User: How can a binder grip a surface where greasy side chains lie among charged ones? The target is an ArnR1-like winged helix-turn-helix domain-containing protein, and the binder is a nanobody, numbered sequentially rather than by an antibody scheme.

Target: MEKEDEVRKYLLRKIYKLGAWGKHHVCESNLPKGFPSHLCSLVKDVAHDLKKEGLLVCRPSGHDSQWYLNRNKLKEIEQIIKEFLSK

Starting nanobody: QVQLQESGGGLVQAGGSLRLSCTTSGFSDDIEVVSWFRQAPGEEREFVGAILVLIGITDYADSVKGRFTISRDNAKNTFYLQMNSLKTEDTAVYYCAAAKLFYSRDADAYDYWGQGTQVTVSS

Predicted starting complex, target first:
Amino acid sequence: MEKEDEVRKYLLRKIYKLGAWGKHHVCESNLPKGFPSHLCSLVKDVAHDLKKEGLLVCRPSGHDSQWYLNRNKLKEIEQIIKEFLSK
Amino acid sequence: QVQLQESGGGLVQAGGSLRLSCTTSGFSDDIEVVSWFRQAPGEEREFVGAILVLIGITDYADSVKGRFTISRDNAKNTFYLQMNSLKTEDTAVYYCAAAKLFYSRDADAYDYWGQGTQVTVSS
Repeated sequence: MEKEDEVRKYLLRKIYKLGAWGKHHVCESNLPKGFPSHLCSLVKDVAHDLKKEGLLVCRPSGHDSQWYLNRNKLKEIEQIIKEFLSK
Repeated sequence: QVQLQESGGGLVQAGGSLRLSCTTSGFSDDIEVVSWFRQAPGEEREFVGAILVLIGITDYADSVKGRFTISRDNAKNTFYLQMNSLKTEDTAVYYCAAAKLFYSRDADAYDYWGQGTQVTVSS
């Protein structure tokens, strides 16, 4: 539970740092990149939770889905990241 | 300005335990990972384990899994490597390292390194 919440915020911050707002995106196969390999399944699950909550968008694209931040949720996303990084 | 300094190395009998410390200074909010590596004579540096600084998740090389544990103190200035059930094969110079960008087991990904501390395991 707390582990999932930490990975959730960490993933959101990672995508934010990449500047992935639509024109830029992260391929689904690359979502776990930069995490220890044993977290691969959890990272993908967390991405789908973030999509369900409306913070990420997933656009199907041939063989690999494209993931990016929901521009309409910019303030909420930035607040989450701010609170995650503050003590 | 980021500095890492290992301490706690020494001579220990096989089956024993030892705790290494990695004291940090000048860390910024953009340090993503702290890792331990080791290098035995005549060998390349080998990944031992890592901790993702922001979320505390750890990962370990198969050769040490179950025997070694990485942790961080409450003041967040020191990372520890607790080494239990030591074997003669664990003899090496141990280094702590930090990276800004992302987690990796590859030593070339690490921006900052300590000078190392010798661990010698006698039979």

Expert: It has to cover the nonpolar parts while leaving the charges paired or wet. All structures here are computed, and each effect on binding comes from a calculation rather than a measurement.

In the starting nanobody's CDR2, Leu54 and Ile55 lie against the target's Tyr10 and Phe84, Ile57 against Lys3 and Leu39, and Leu52 and Asp59 against Pro36. Tyr103 of CDR3 covers the target's Gly34–Pro36 loop. Glu32 of CDR1 hydrogen-bonds to target Tyr10 and forms salt bridges with Arg13 and Lys17.

User: Does Ile57Met with Tyr103Thr sacrifice binding strength?

Expert: Yes, a great deal of predicted strength is sacrificed. The variant has no reliable pose, so its contacts are unknown. Threonine is probably too small to cover the target's loop as Tyr103 does, and methionine is more flexible than the isoleucine beside target Leu39. The start remains the working design.

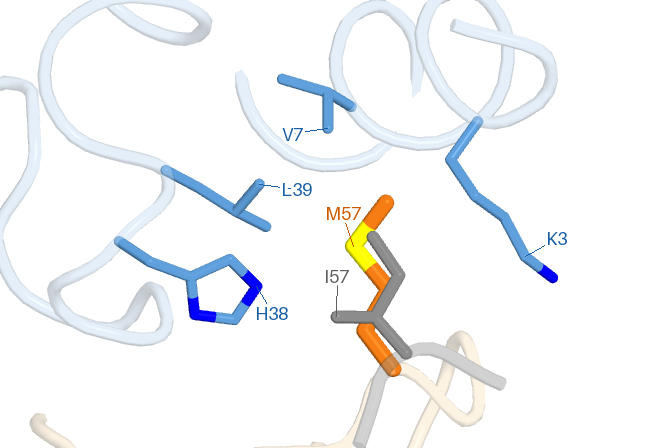
Ile57Met near target Lys3, Val7, His38 and Leu39, with the old side chain gray, the new one orange and target residues blue. Only one of the repeated predictions is pictured each time, with dashes for its possible hydrogen bonds; the description keeps to bonds found in a majority of the models.

User: What is the net effect of Ile57Leu with Phe102Tyr?

Expert: A large net loss in predicted binding, again without a trustworthy pose. Leucine shifts the branch point of the side chain meeting target Lys3 and Leu39, while tyrosine adds a hydroxyl to a ring that only grazes target Gly34. The contacts don't explain why such mild changes cost so much.

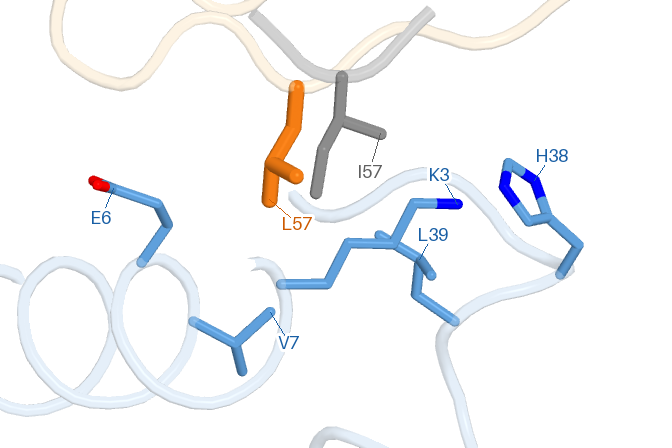
Ile57Leu near target Lys3, Glu6, Val7, His38 and Leu39.

User: Is Glu32Tyr with Leu54Tyr harmful or helpful?

Expert: Very harmful, the prediction suggests, and the binder cannot be placed with confidence. Tyr32 lacks the charge that pairs with target Arg13 and Lys17, and Tyr54 may fit poorly where leucine nestles among target Tyr10, Arg13, Phe84 and Leu85.

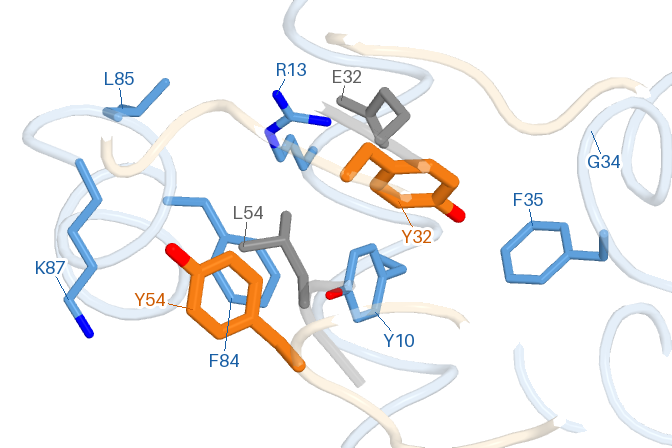
Leu54Tyr and Glu32Tyr, with target residues including Tyr10, Arg13, Phe84 and Leu85.

User: With Lys100Glu and Leu101Gly, does the binder become less sticky toward the target?

Expert: No, it is predicted to become stickier, and this variant becomes the working design. Neither CDR3 position touches the target steadily, before or after. Elsewhere, binder Ile57 gains contact with target Pro36, and binder Asp59 leaves target His38. Negative charge may suit this lysine-rich site, or glycine may let CDR3 settle differently, but direct contacts don't account for the gain.

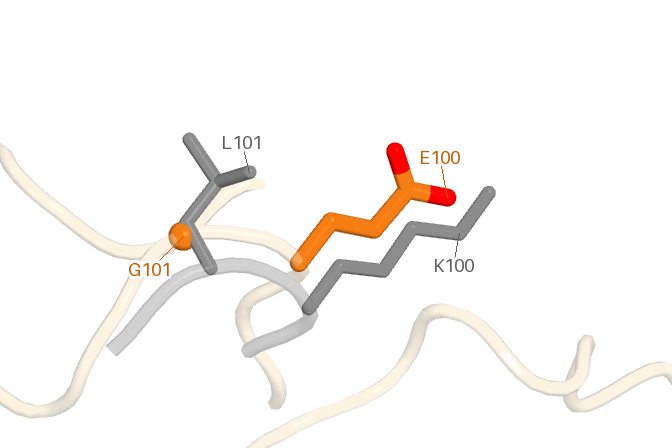
Lys100Glu and Leu101Gly, with no target residue near enough to draw.

User: Is Glu32Tyr with Phe102Trp expected to enhance or reduce affinity?

Expert: It is expected to reduce it sharply, and no dependable pose emerges. In the working design Phe102 rests on target Lys14 and Leu18, where tryptophan may be too bulky. Tyr32 again gives up the salt bridges, which makes it a suspect, though it never appears alone.

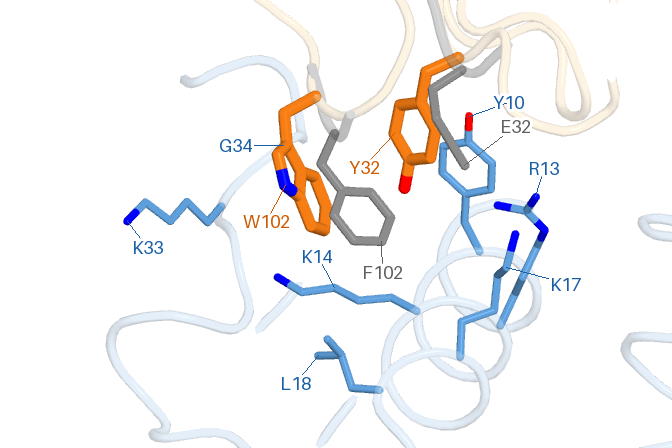
Phe102Trp and Glu32Tyr, with target residues including Tyr10, Arg13, Lys14, Lys17 and Leu18.

User: True or false: compared with the working design, Asp29Phe with Asp59Arg changes binding very little.

Expert: False; modelled binding deteriorates greatly. Asp29 lies against target Ser86 and Asp59 against target Pro36, but their replacements cannot be located reliably. Removing both acids and adding an arginine could be unfavorable near so many basic target residues.

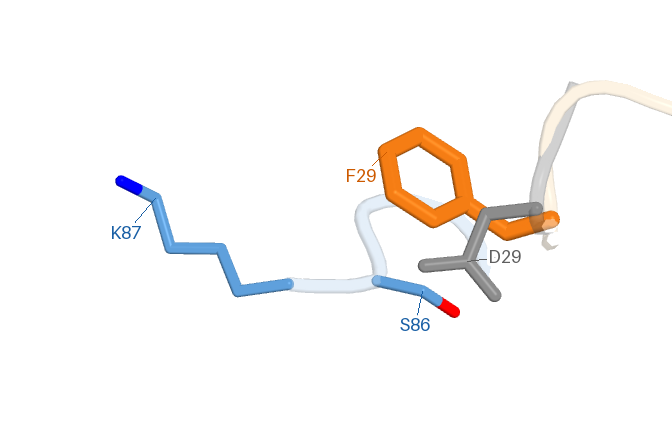
Asp29Phe laid onto the earlier design's pose, beside target Ser86 and Lys87.

User: Does Ile57Gly with Tyr103Thr sacrifice binding strength?

Expert: Yes, computed strength falls steeply, leaving no convincing pose. Glycine removes the side chain that meets target Pro36 and Leu39, and threonine removes the ring over Gly34, Phe35 and Pro36. Together they probably leave that loop poorly covered.

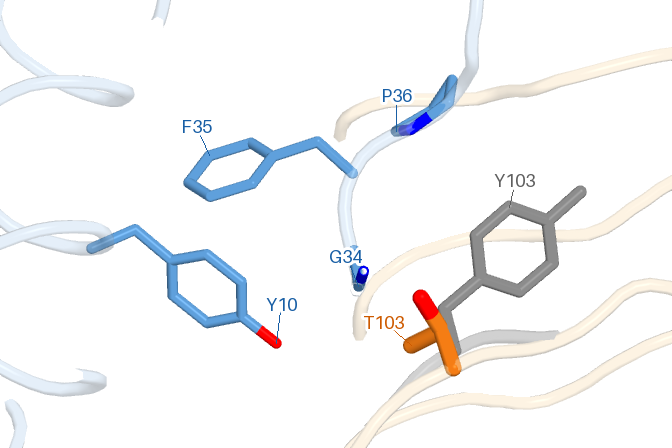
Tyr103Thr laid onto the earlier design's pose, near target Tyr10, Gly34, Phe35 and Pro36.

User: What is the net effect of giving the working design Leu54Tyr and Asp59Thr?

Expert: A net loss in predicted binding. Thr59 still touches target Pro36. Tyr54 keeps target Arg13 and Phe84 and reaches Leu85, but loses Tyr10. Binder Ile57 also leaves Pro36, and a new backbone hydrogen bond between binder Asp29 and Arg13 does not compensate. Leucine's shape may simply fit better than a flat ring.

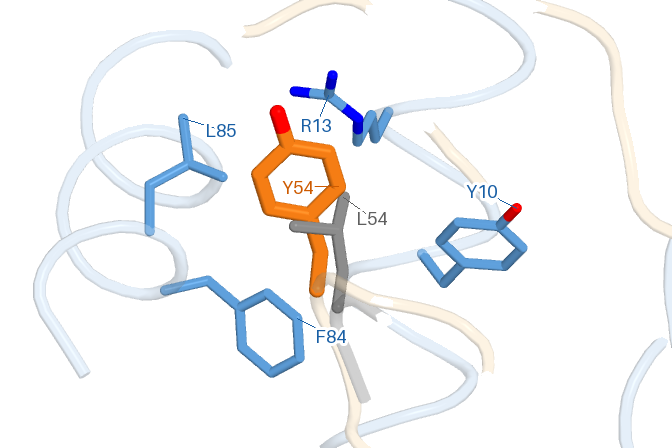
Leu54Tyr among target Tyr10, Arg13, Phe84 and Leu85.

User: Is Glu32Asp with Gly101Leu harmful or helpful?

Expert: Harmful, going by the prediction. Asp32 keeps the salt bridge to target Arg13 but loses the one to Lys17 and the hydrogen bond to Tyr10, suggesting that reach matters as well as charge. Leu101 now leans on target Lys17, but it also undoes part of the earlier favorable pair, so either substitution could be responsible.

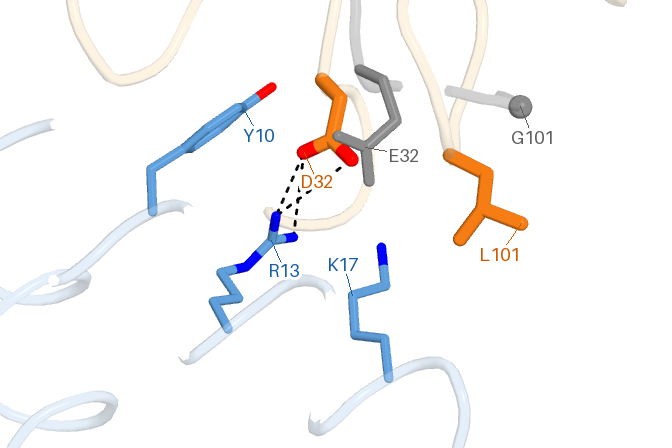
Glu32Asp and Gly101Leu near target Tyr10, Arg13 and Lys17.

User: With Asp29Thr and Leu52Phe, does the binder become less sticky?

Expert: Yes, less sticky as modelled. Thr29 stays against target Ser86. Leu52 touches target Tyr10 in the working design, and Phe52 adds Gly34 and Pro36, but binder Leu54 loses its hold on Tyr10. The larger ring may gain its contacts at a neighbor's expense.

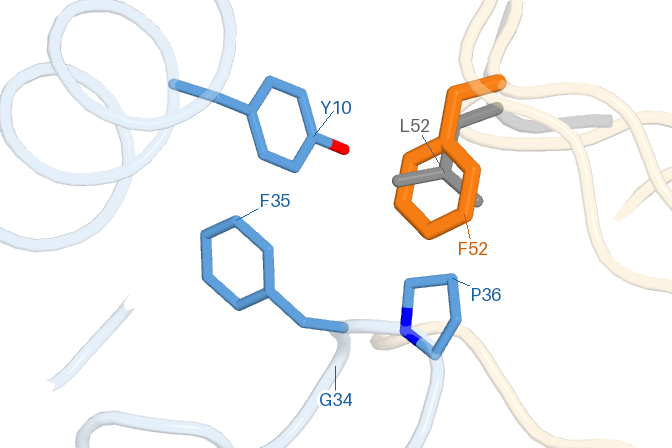
Leu52Phe near target Tyr10, Gly34, Phe35 and Pro36.

User: Is Ile55Val with Tyr103Leu expected to enhance or reduce affinity?

Expert: It is expected to reduce it. Val55 retains isoleucine's contacts with target Glu6, Tyr10 and Phe84, whereas Leu103 keeps only target Pro36, losing Gly34 and Phe35. That points to the value of a broad ring against the loop, although binder Leu54 also slips off Tyr10 and valine may contribute.

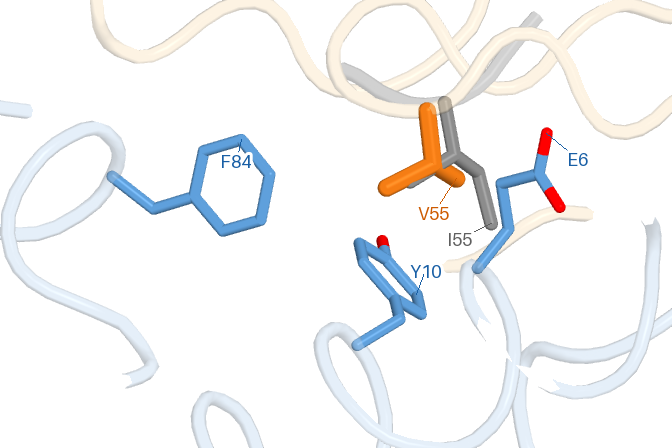
Ile55Val beside target Glu6, Tyr10 and Phe84.

User: True or false: Ser28Thr with Ala107Pro changes binding very little.

Expert: True, as predicted. Neither position has a lasting target contact in either form. Binder Asp30 gains a hydrogen bond to target Ser86 without evident benefit, and the substitutions are not kept.

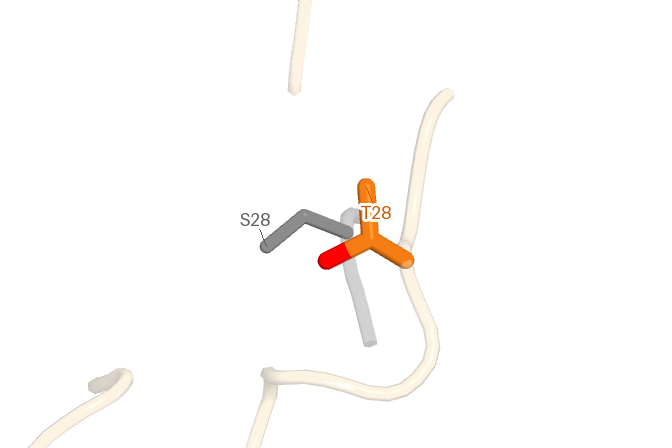
Ser28Thr, with no target residue near enough to draw.

User: Does Ile55Asn with Asp59Phe sacrifice binding strength?

Expert: Yes, the predicted loss is large, and the pose becomes uncertain. Asparagine puts a polar amide where isoleucine meets the target's Tyr10 and Phe84 rings, probably a poor exchange. Phe59 might also crowd target Pro36.

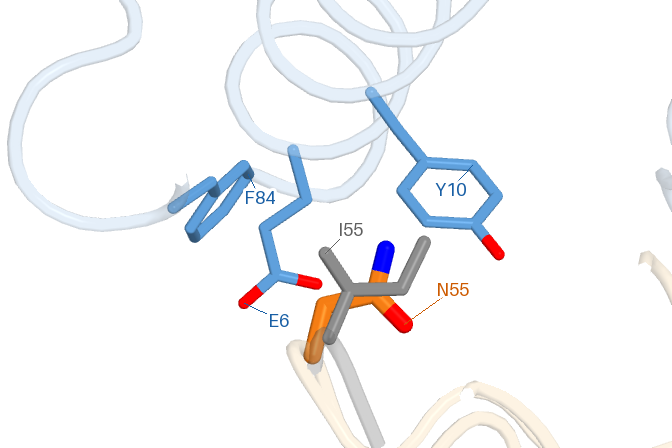
Ile55Asn laid onto the earlier design's pose, beside target Glu6, Tyr10 and Phe84.

User: What is the net effect of Asp29Glu with Leu52Trp?

Expert: A heavy net loss in computed binding, with no credible pose. Glu29 merely lengthens the acid beside target Ser86, while Trp52 adds considerable bulk beside target Tyr10. Taken with the Phe52 variant, this suggests limited room at 52, though both variants also alter position 29.

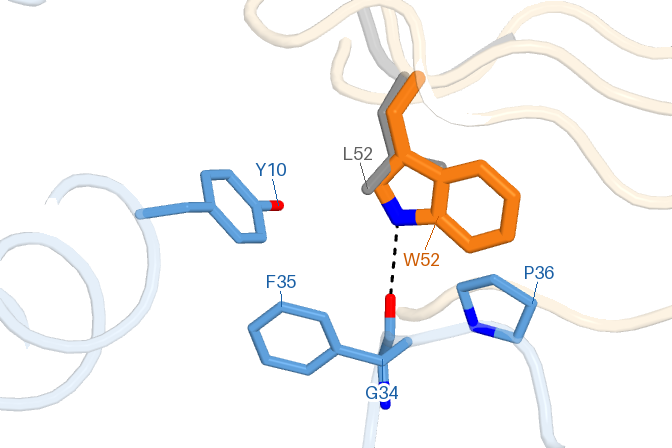
Leu52Trp near target Tyr10, Gly34, Phe35 and Pro36.

User: Is Asp29Ser with Leu54Asn harmful or helpful?

Expert: Very harmful, according to the prediction. Asn54 keeps target Phe84 but loses Tyr10 and Arg13, and Ser29 leaves target Ser86 to only brush Arg13 and Leu85. Binder Glu32 also loses its hydrogen bond to Tyr10. Leucine's nonpolar bulk may therefore help hold neighboring contacts in place.

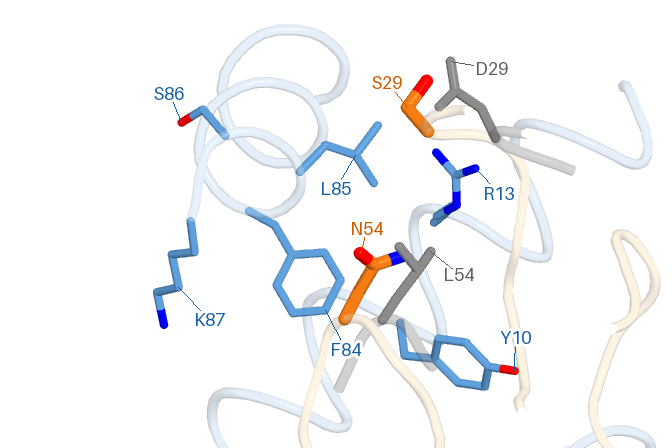
Leu54Asn and Asp29Ser, with target residues including Tyr10, Arg13, Phe84, Leu85 and Ser86.

User: With Ile57Lys and Tyr103Ala, does the binder become less sticky?

Expert: Yes, far less sticky in the prediction, which yields no firm pose. Lysine brings a charge to the target's nonpolar Pro36 and Leu39, and alanine is unlikely to span the loop that Tyr103 covers.

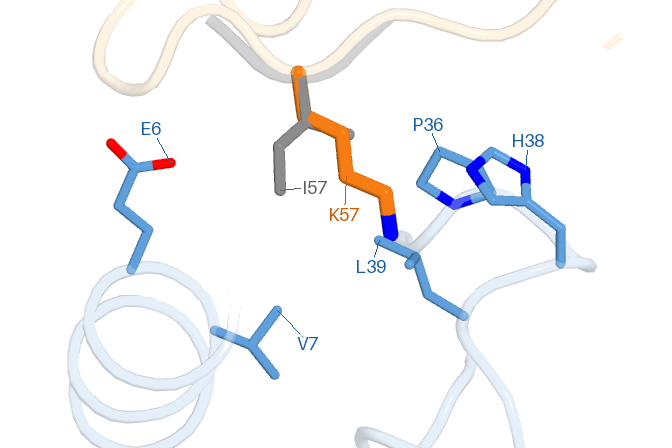
Ile57Lys laid onto the earlier design's pose, near target Glu6, Val7, Pro36, His38 and Leu39.

User: Is Leu52Gln with Tyr103Thr expected to enhance or reduce affinity?

Expert: It is expected to reduce it greatly, and the new contacts are unresolved. Glutamine makes the side chain beside target Tyr10 polar, and threonine again takes the ring off the target's loop. Every variant lacking Tyr103 fares worse, though each carries another substitution too.

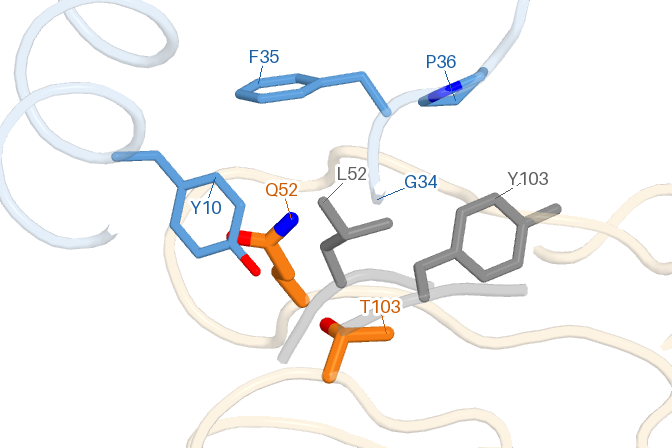
Leu52Gln and Tyr103Thr near target Tyr10, Gly34, Phe35 and Pro36.

User: True or false: Asp29Ile with Ser104Thr changes binding very little.

Expert: False; predicted binding improves, and both substitutions join the working design. Where Asp29 touches target Ser86, Ile29 rests on Leu85 and makes a backbone hydrogen bond with Arg13. Binder Leu54 also gains Leu85, while position 104 has no steady contact before or after. Isoleucine plausibly extends the nonpolar patch, though its effect cannot be separated from that of Thr104.

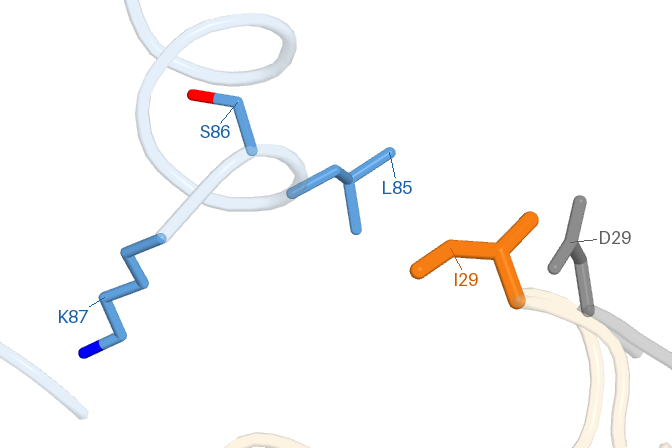
Asp29Ile beside target Leu85, Ser86 and Lys87.

User: Which design comes out best overall?

Expert: The one carrying Asp29Ile, Lys100Glu, Leu101Gly and Ser104Thr. It is predicted to bind far better than the start, with moderate confidence in its modelled interface.

Final nanobody: QVQLQESGGGLVQAGGSLRLSCTTSGFSIDIEVVSWFRQAPGEEREFVGAILVLIGITDYADSVKGRFTISRDNAKNTFYLQMNSLKTEDTAVYYCAAAEGFYTRDADAYDYWGQGTQVTVSS

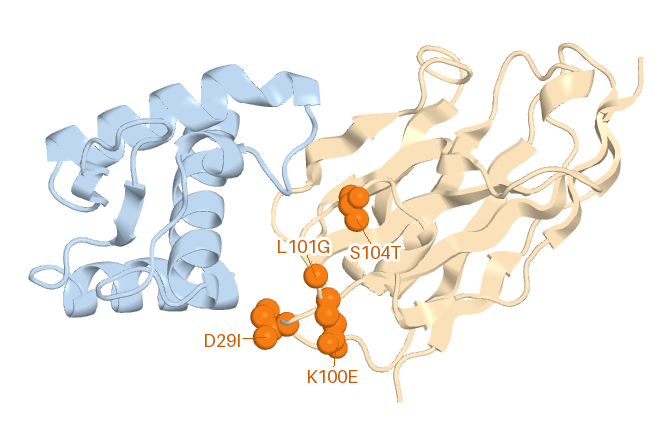
The whole final complex, with the target pale blue, the binder pale orange and side chains that differ from the start as orange spheres.

User: What does this target want from a binder?

Expert: The predictions favor medium-sized aliphatic side chains in CDR2: Leu52, Leu54 and Ile55 around the target's Tyr10 and Phe84, and Ile57 by its Pro36 and Leu39. They favor a glutamate at 32, long enough to reach target Tyr10, Arg13 and Lys17, along with Tyr103 over the Gly34–Pro36 loop and Phe102 against target Lys14, Lys17 and Leu18.

The predicted gains come around that core, from Ile29 near target Leu85 together with Thr104, and from Glu100 together with Gly101. Because substitutions come in pairs, single-position preferences remain inferences. The predictions argue against aromatic bulk at 52 or 54, polar residues in the aliphatic cluster, reshaping Ile57, shortening or neutralizing Glu32, adding positive charge, and removing the ring at 103.